The target is an archaeal Toprim domain-containing protein, possibly a single domain of it. Its binding site is mostly helical, bordered by strands and loops, and rich in lysine and arginine.

Target sequence: MSLSRRKFDYILEHVKRLKELSMECPVIVEGARDEQALRAVGVEGEILKVQTAGSVVEFCEGIAARYDEVILFTDLDSAGKRIGKAVKKYLTDKGVKVDDNTAKRLMYALDTAEAENLSKRFEKACRRFRYP

The starting design, a 66-residue minibinder with two helices: DDDDDPLIQQLHRLFNQYDAASPGGRPAIGRQLERVEAILRRNERRRRRRRRRRRRRRRRRRRRRR

Co-folded model of the target and the binder:
């Protein structure tokens, strides 16, 4: 993983931003390991897991009834993109705003397509730069 | 609806170019990074202001039980 101080500062900024945003709207992940990774970087807000529902449609209907904005943090590999696209399209059609930019910023910068690896990669970067 | 994914992918490519460049090449790439970051921050400030207004309206409705 190529990691300058400039890129590390960018990662830090967006971890802090994810933490702030999670206190205002729920974060959507695929499963429990992803949730564990987000908790390990300090996300304290509500996290909703697609895998707890019987279908993507059922999952999204529950969200559309309760929320007007969400943070989408599903994986960026082929399978995760399919899930994320389906969730984003359904919620957008129901008038729910979907932010998937925070997830993309962090996962691209930490060179991972899997949300479950986020905390491990962030902790490695923190050790390299002696953060805090 | 704002789709910043192309800009975020460009930012990622510029970070990789910056990290791989010699010290002499970094200033030009750093300026490109700053331009892309400025656009993304502007877009995010717009979304953040809209989101805060929607949150305040929703919280007022929930408190009134409407």
């Amino acid at each position: 993983m190529s990691l300058s101080r400039r890129k590390f500062d960018y990662i830090l900024e967006h971890v802090k931003r994810l933490k702030e945003l999670s206190m205002e709207c729920p974060v959507i992940v695929e499963g429990a390991r992803d949730e564990q990774a987000l908790r390990a970087v300090g996300v304290e807000g509500e996290i909703l897991k697609v895998q707890t529902a019987g279908s993507v449609v059922e999952f999204c209907e529950g969200i559309a009834a309760r929320y007007d904005e969400v943070i989408l943090f599903t994986d960026l590999d082929s399978a995760g993109k399919r899930i994320g696209k389906a969730v984003k399209k359904y919620l957008t059609d129901k008038g729910v705003k979907v932010d998937d930019n925070t997830a993309k910023r962090l996962m691209y910068a930490l060179d991972t397509a899997e949300a479950e690896n986020l905390s491990k990669r962030f902790e490695k970067a923190c050790r390299r730069f002696r953060y805090p | 609806d704002d789709d910043d994914d192309p800009l975020i992918q460009q930012l990622h490519r510029l970070f990789n170019q910056y990290d791989a460049a010699s010290p002499g090449g970094r200033p030009a790439i750093g300026r490109q990074l700053e331009r892309v970051e400025a656009i993304l921050r502007r877009n995010e400030r717009r979304r953040r202001r809209r989101r805060r207004r929607r949150r305040r309206r929703r919280r007022r409705r929930r408190r009134r039980r409407r």

Every effect on binding described here, like every structure, is computed rather than measured. Each variant is made from the best design so far, called the template.

## Variant 1

Problem: What does N16W+E44W+R48D+R55N do to the starting design?

Solution: It is predicted to weaken binding. Binder D48 turns a like-charge approach to target R17 into a salt bridge, but W44 trades its own bridge to R17 for packing. W16 meets target S2 and N55 hydrogen-bonds to target E24, while binder Y18 and G30 lose contacts with target R6. No single change can be blamed.

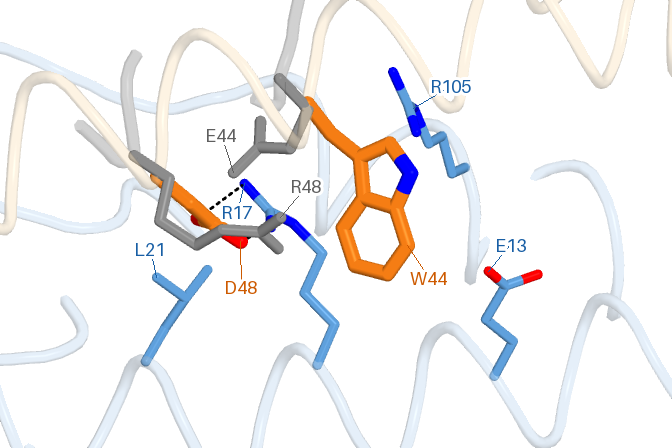
E44W+R48D beside target E13 and R17, with old side chains gray, new ones orange and target residues blue. Here and below, any dashes link polar atoms that lie close in one sampled model; the discussion ignores those that don't recur across predictions.

## Variant 2

Problem: How does D5E+Y18I+R47M+R51K, spread over both helices, fare?

Solution: Predicted binding weakens greatly, and the binder cannot be placed reliably. In the template, D5 bonds to target K104 and Y108, and Y18 rests on target S4 and R6. Disturbing both ends of helix 1 may be costly.

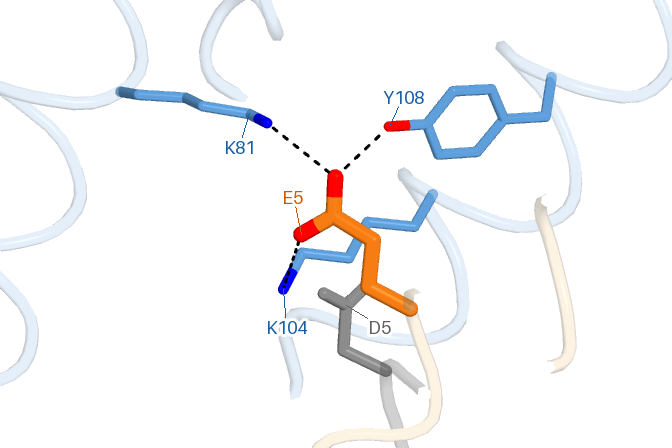
D5E near target K104 and Y108.

## Variant 3

Problem: What follows from I8Y+Y18H, both in helix 1?

Solution: The pair is predicted to weaken binding sharply, leaving no dependable structure. Binder I8 fits among target N101, K104, R105 and Y108, where a tyrosine may be too bulky, though Y18H could also contribute.

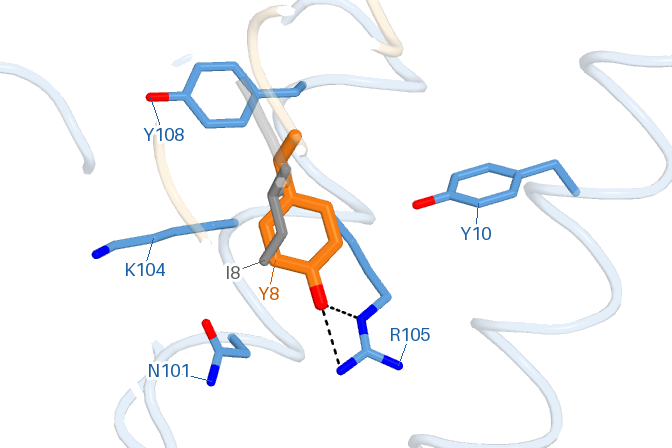
I8Y among target N101, K104, R105 and Y108.

## Variant 4

Problem: Does I8Q+D19N+E44D+R47N help or hurt?

Solution: It is predicted to weaken binding greatly. The binder shifts, its polar Q8 keeps only target R105 and Y108, and its D4 and D5 release target N101 and K104. Salt bridges from binder D44 to target R17 and R105 apparently cannot compensate.

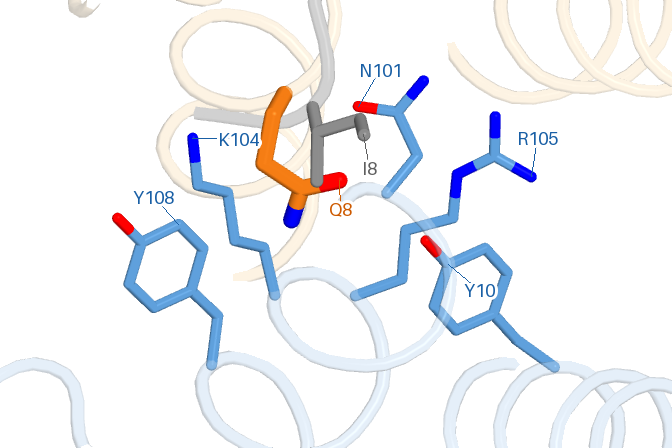
I8Q with target N101, K104, R105 and Y108.

## Variant 5

Problem: What happens when D4A+E37R replaces two acidic side chains?

Solution: Modelled binding becomes much weaker, with no trustworthy placement. Alanine cannot make the side-chain hydrogen bond from binder D4 to target N101. Binder E37 only grazes target Y10, but an arginine there may be repelled by this basic surface.

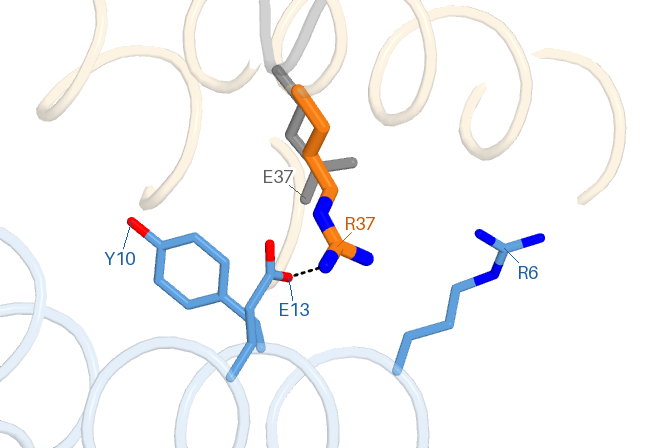
E37R near target R6, Y10 and E13.

## Variant 6

Problem: How does helix 1 respond to I8M+Y18W?

Solution: These changes are predicted to weaken binding. Binder M8 keeps the partners of I8, but W18 retains target R6 without S4, and binder D4 loses its hydrogen bond to target N101. Similar chemistry may be insufficient when the shape differs.

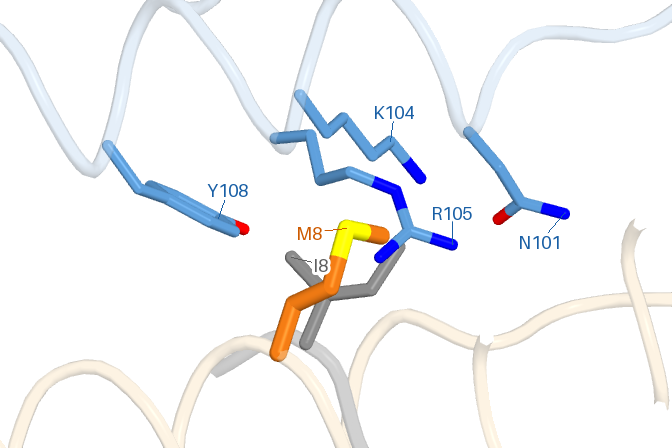
I8M among target N101, K104, R105 and Y108.

## Variant 7

Problem: What comes of adding an aromatic ring to each helix with L11F+R54Y?

Solution: Binding is predicted to weaken severely, and the bound arrangement is uncertain. Binder L11 lies against target Y10, whereas R54 hardly reaches the target. Crowding at position 11 is therefore plausible, though unproven.

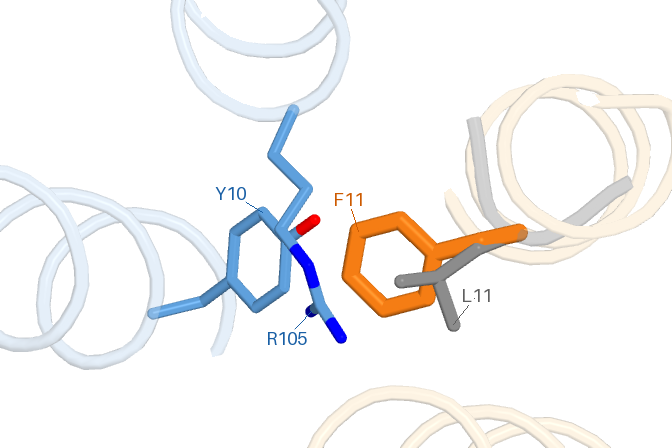
L11F near target Y10 and R105, with the variant overlaid on the template's pose.

## Variant 8

Problem: What is the effect of D19E+R48Y, one change in each helix?

Solution: It is predicted to strengthen binding and becomes the template. The longer E19 keeps the hydrogen bonds to target S2 and S4, adds one to the S4 backbone, and now packs against L3 and S4. Binder Y48 makes no stable contact but removes a positive charge near target R17. Either change could account for the gain.

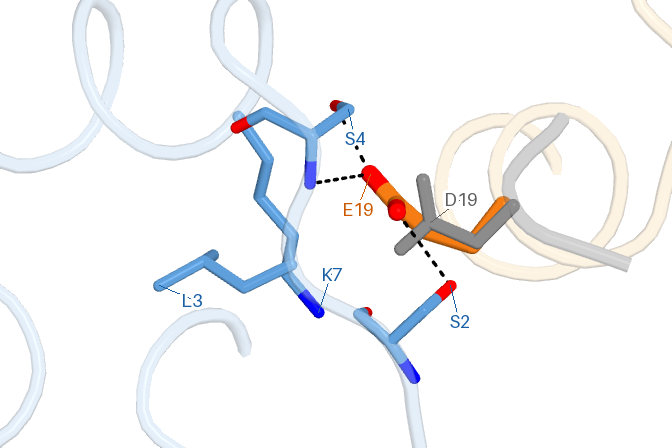
D19E beside target S2, L3 and S4.

## Variant 9

Problem: How does D1E+L11M+E37A+R55A compare with the new template?

Solution: Its predicted binding is far weaker, with no reliable placement. R55A removes the side chain that pairs with target E24, and L11M alters the one resting on target Y10. Binder D1 and E37 make only marginal contacts, but cannot be ruled out.

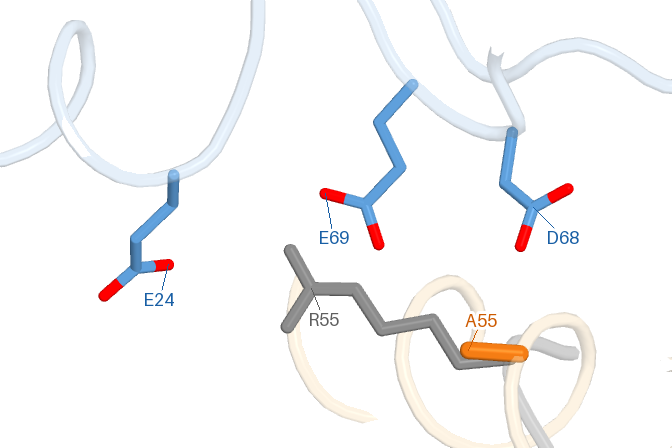
R55A near target E24, D68 and E69, with the variant overlaid on the template's pose.

## Variant 10

Problem: What does D2E+R58A do, toward the binder's two ends?

Solution: Predicted binding is essentially unchanged, so the template stays. Binder D2 only brushes target K97, and neither new residue holds a steady contact. The salt bridge from binder R58 to target D68 thus appears dispensable.

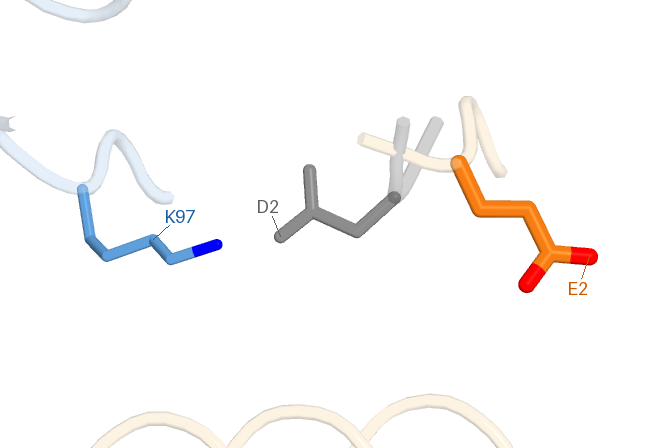
D2E near target K97.

## Variant 11

Problem: Which way does F15L+E44Q move the design?

Solution: It is predicted to weaken binding greatly, and no convincing complex emerges. Binder F15 spans target R6, K7 and Y10, while E44 scarcely meets target R17 in this template. Losing the broad ring is the likelier cause, although it is not tested alone.

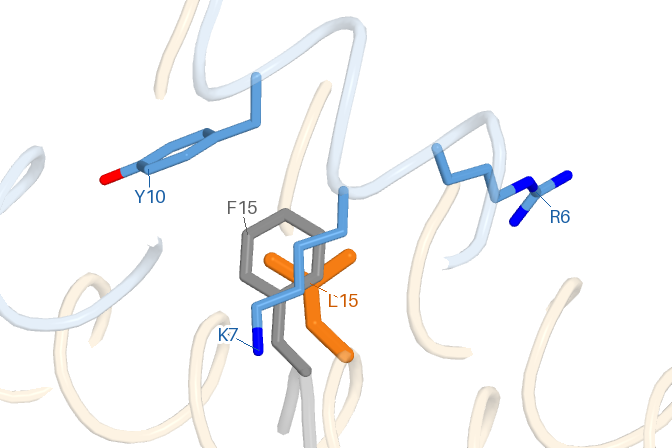
F15L against target R6, K7 and Y10.

## Variant 12

Problem: What results from D5F+Q9E+G30Q+R54Y?

Solution: Computed binding weakens sharply. Binder E9 takes over the bonds that D5 makes to target K104 and Y108, while F5 packs against target D100 and K104. Binder Q30 leans on target R6 in place of a backbone hydrogen bond, E34 loses its bridge to R6, and I8 loses target Y108. Relocating bonds may not preserve the fit around them.

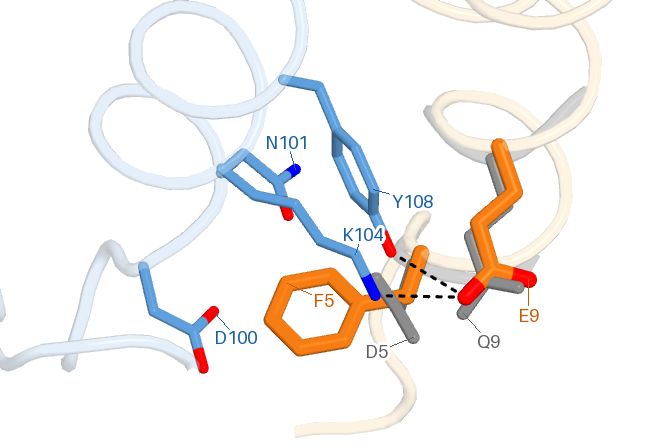
D5F+Q9E beside target D100, K104 and Y108.

## Variant 13

Problem: How do the two tyrosines of E19Y+G30Y fare?

Solution: They are predicted to weaken binding severely, leaving the binder's position unresolved. E19Y removes the carboxylate that bonds to target S2 and S4. G30Y adds bulk where the binder's backbone meets target R6, and may obstruct that close approach.

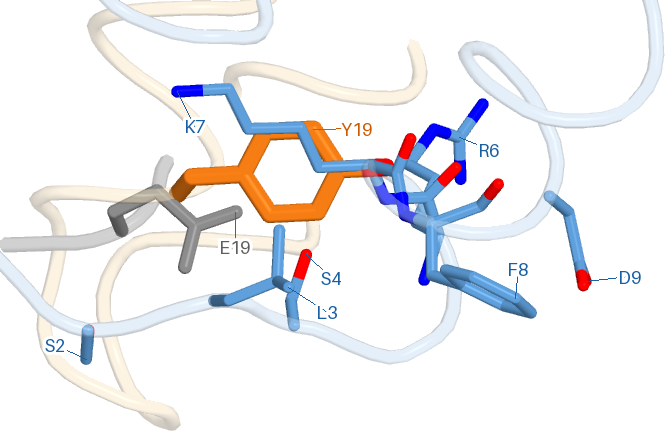
E19Y near target S2, L3 and S4, with the variant overlaid on the template's pose.

## Variant 14

Problem: What should we expect from D4E+N16D+Y18N+E44D?

Solution: The set is predicted to weaken binding. Binder E4 gains a salt bridge to target R105, and D44 bridges both R17 and R105. However, N18 gives up the tyrosine's packing on target S4 and R6, and binder I8 loses target N101 and K104. The lost packing seems to outweigh the added charge pairs.

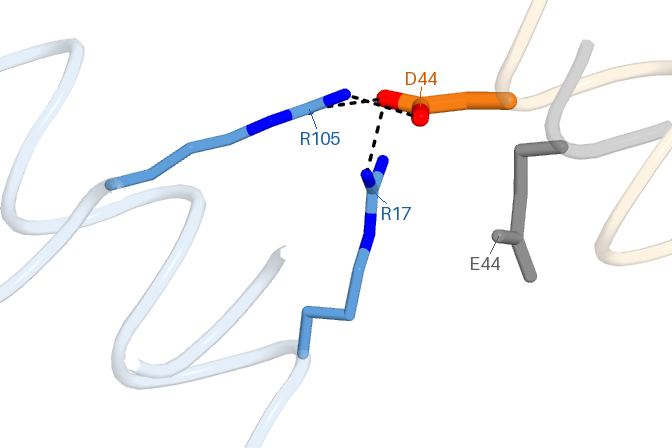
E44D with target R17 and R105.

## Variant 15

Problem: What happens when I8V+E37D trims a carbon from each of two side chains?

Solution: Predicted binding is much weaker. Binder V8 no longer reaches target N101, L33 slips off target R6, and D37 skims target Y10 as before. These modest differences do not fully explain so large an effect.

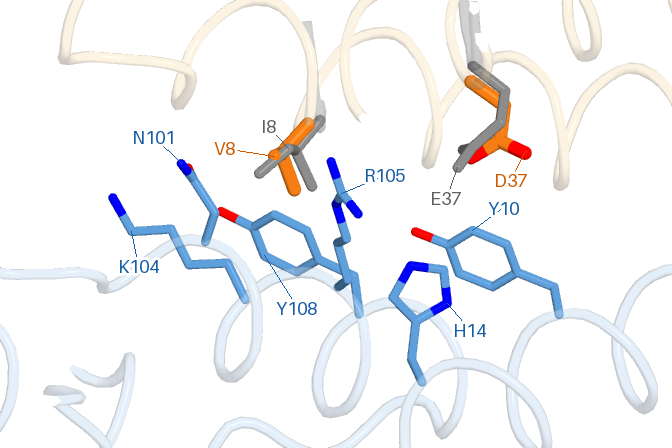
I8V+E37D with target Y10, N101, K104, R105 and Y108.

## Variant 16

Problem: What does L40I+R55Y do in helix 2?

Solution: It is predicted to strengthen binding and is carried forward as the template. The local contacts do not explain why: I40 loosens the packing on target R105, and Y55 forfeits a salt bridge to target E24. The benefit may be indirect, since binder D3 now pairs with target K104 and binder E44 hydrogen-bonds to target N101.

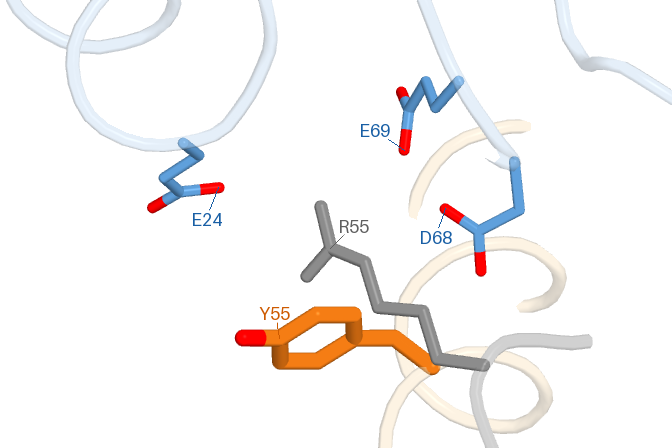
R55Y near target E24, D68 and E69.

## Variant 17

Problem: How does rearranging helix 2's charges with E37N+R41E turn out?

Solution: Modelled binding stays about level, and the template is kept. Binder E37, by now salt-bridged to target R105, becomes an asparagine that hydrogen-bonds to it. Binder E41 sits near the like charge of target E13, while E44 gains packing on target N101. Gains and losses may cancel.

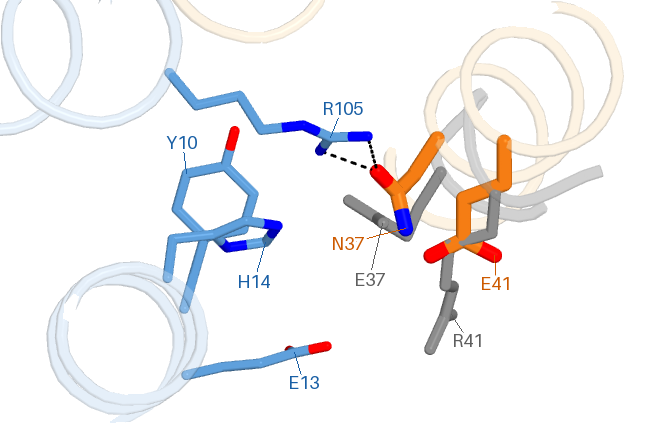
E37N+R41E near target Y10, E13 and R105.

## Variant 18

Problem: What follows from the neighboring changes I8M+Q9F?

Solution: They are predicted to weaken binding. Binder M8 loses target K104 and Y108, and F9 hardly meets Y108, against which Q9 packs. Binder D3 and D5 also lose bonds to this patch, suggesting that the start of helix 1 sits less snugly.

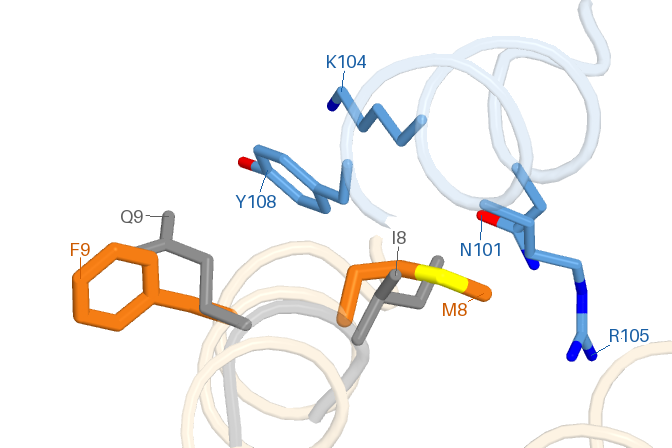
I8M+Q9F beside target N101, K104, R105 and Y108.

## Variant 19

Problem: What does E37N+R41E+R51W+Y55H, all in helix 2, produce?

Solution: It is predicted to strengthen binding and becomes the template. Binder W51 exchanges a salt bridge with target E69 for packing on D68 and K97 and a hydrogen bond to the G95 backbone, a dual role suited to tryptophan's ring and NH group. Binder H55 settles against target D68, and Y48 against target K97. Since E37N+R41E alone is neutral, the gain probably involves R51W, Y55H or both.

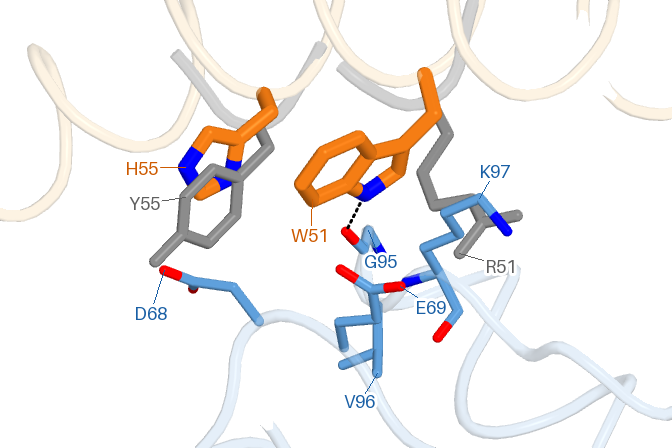
R51W+Y55H near target D68, E69, G95 and K97, with the old binder overlaid on the new pose.

## What the predictions favor

Variant 19 is the best design overall and is predicted to bind far more strongly than the start. It carries D19E+E37N+L40I+R41E+R48Y+R51W+R55H.

Final sequence: DDDDDPLIQQLHRLFNQYEAASPGGRPAIGRQLERVNAIIERNERRRYRRWRRRHRRRRRRRRRRR

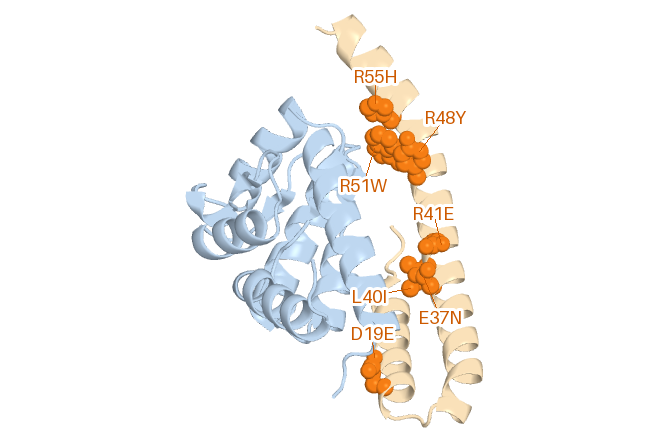
The final complex, with the target pale blue, the binder pale orange and side chains that differ from the start as orange spheres.

The predictions favor a closely fitted helix 1: isoleucine at 8 against target N101, K104, R105 and Y108, leucine at 11 against target Y10, and aromatic F15 and Y18 around target R6. Acidic residues anchor both ends, with binder D3 to D5 engaging target N101, K104 and Y108, and glutamate at 19 reaching the target's S2 to S4 loop.

On helix 2, they favor glycine at 30 and an acid at 34 beside target R6, glutamate at 44 between target R17 and R105, and rings at 48, 51 and 55 against target D68 and K97.

They disfavor replacing I8, L11, F15 or Y18, adding bulk at 30, and gaining salt bridges at the expense of helix 1's packing. Because every variant combines changes, these preferences for individual positions remain inferences.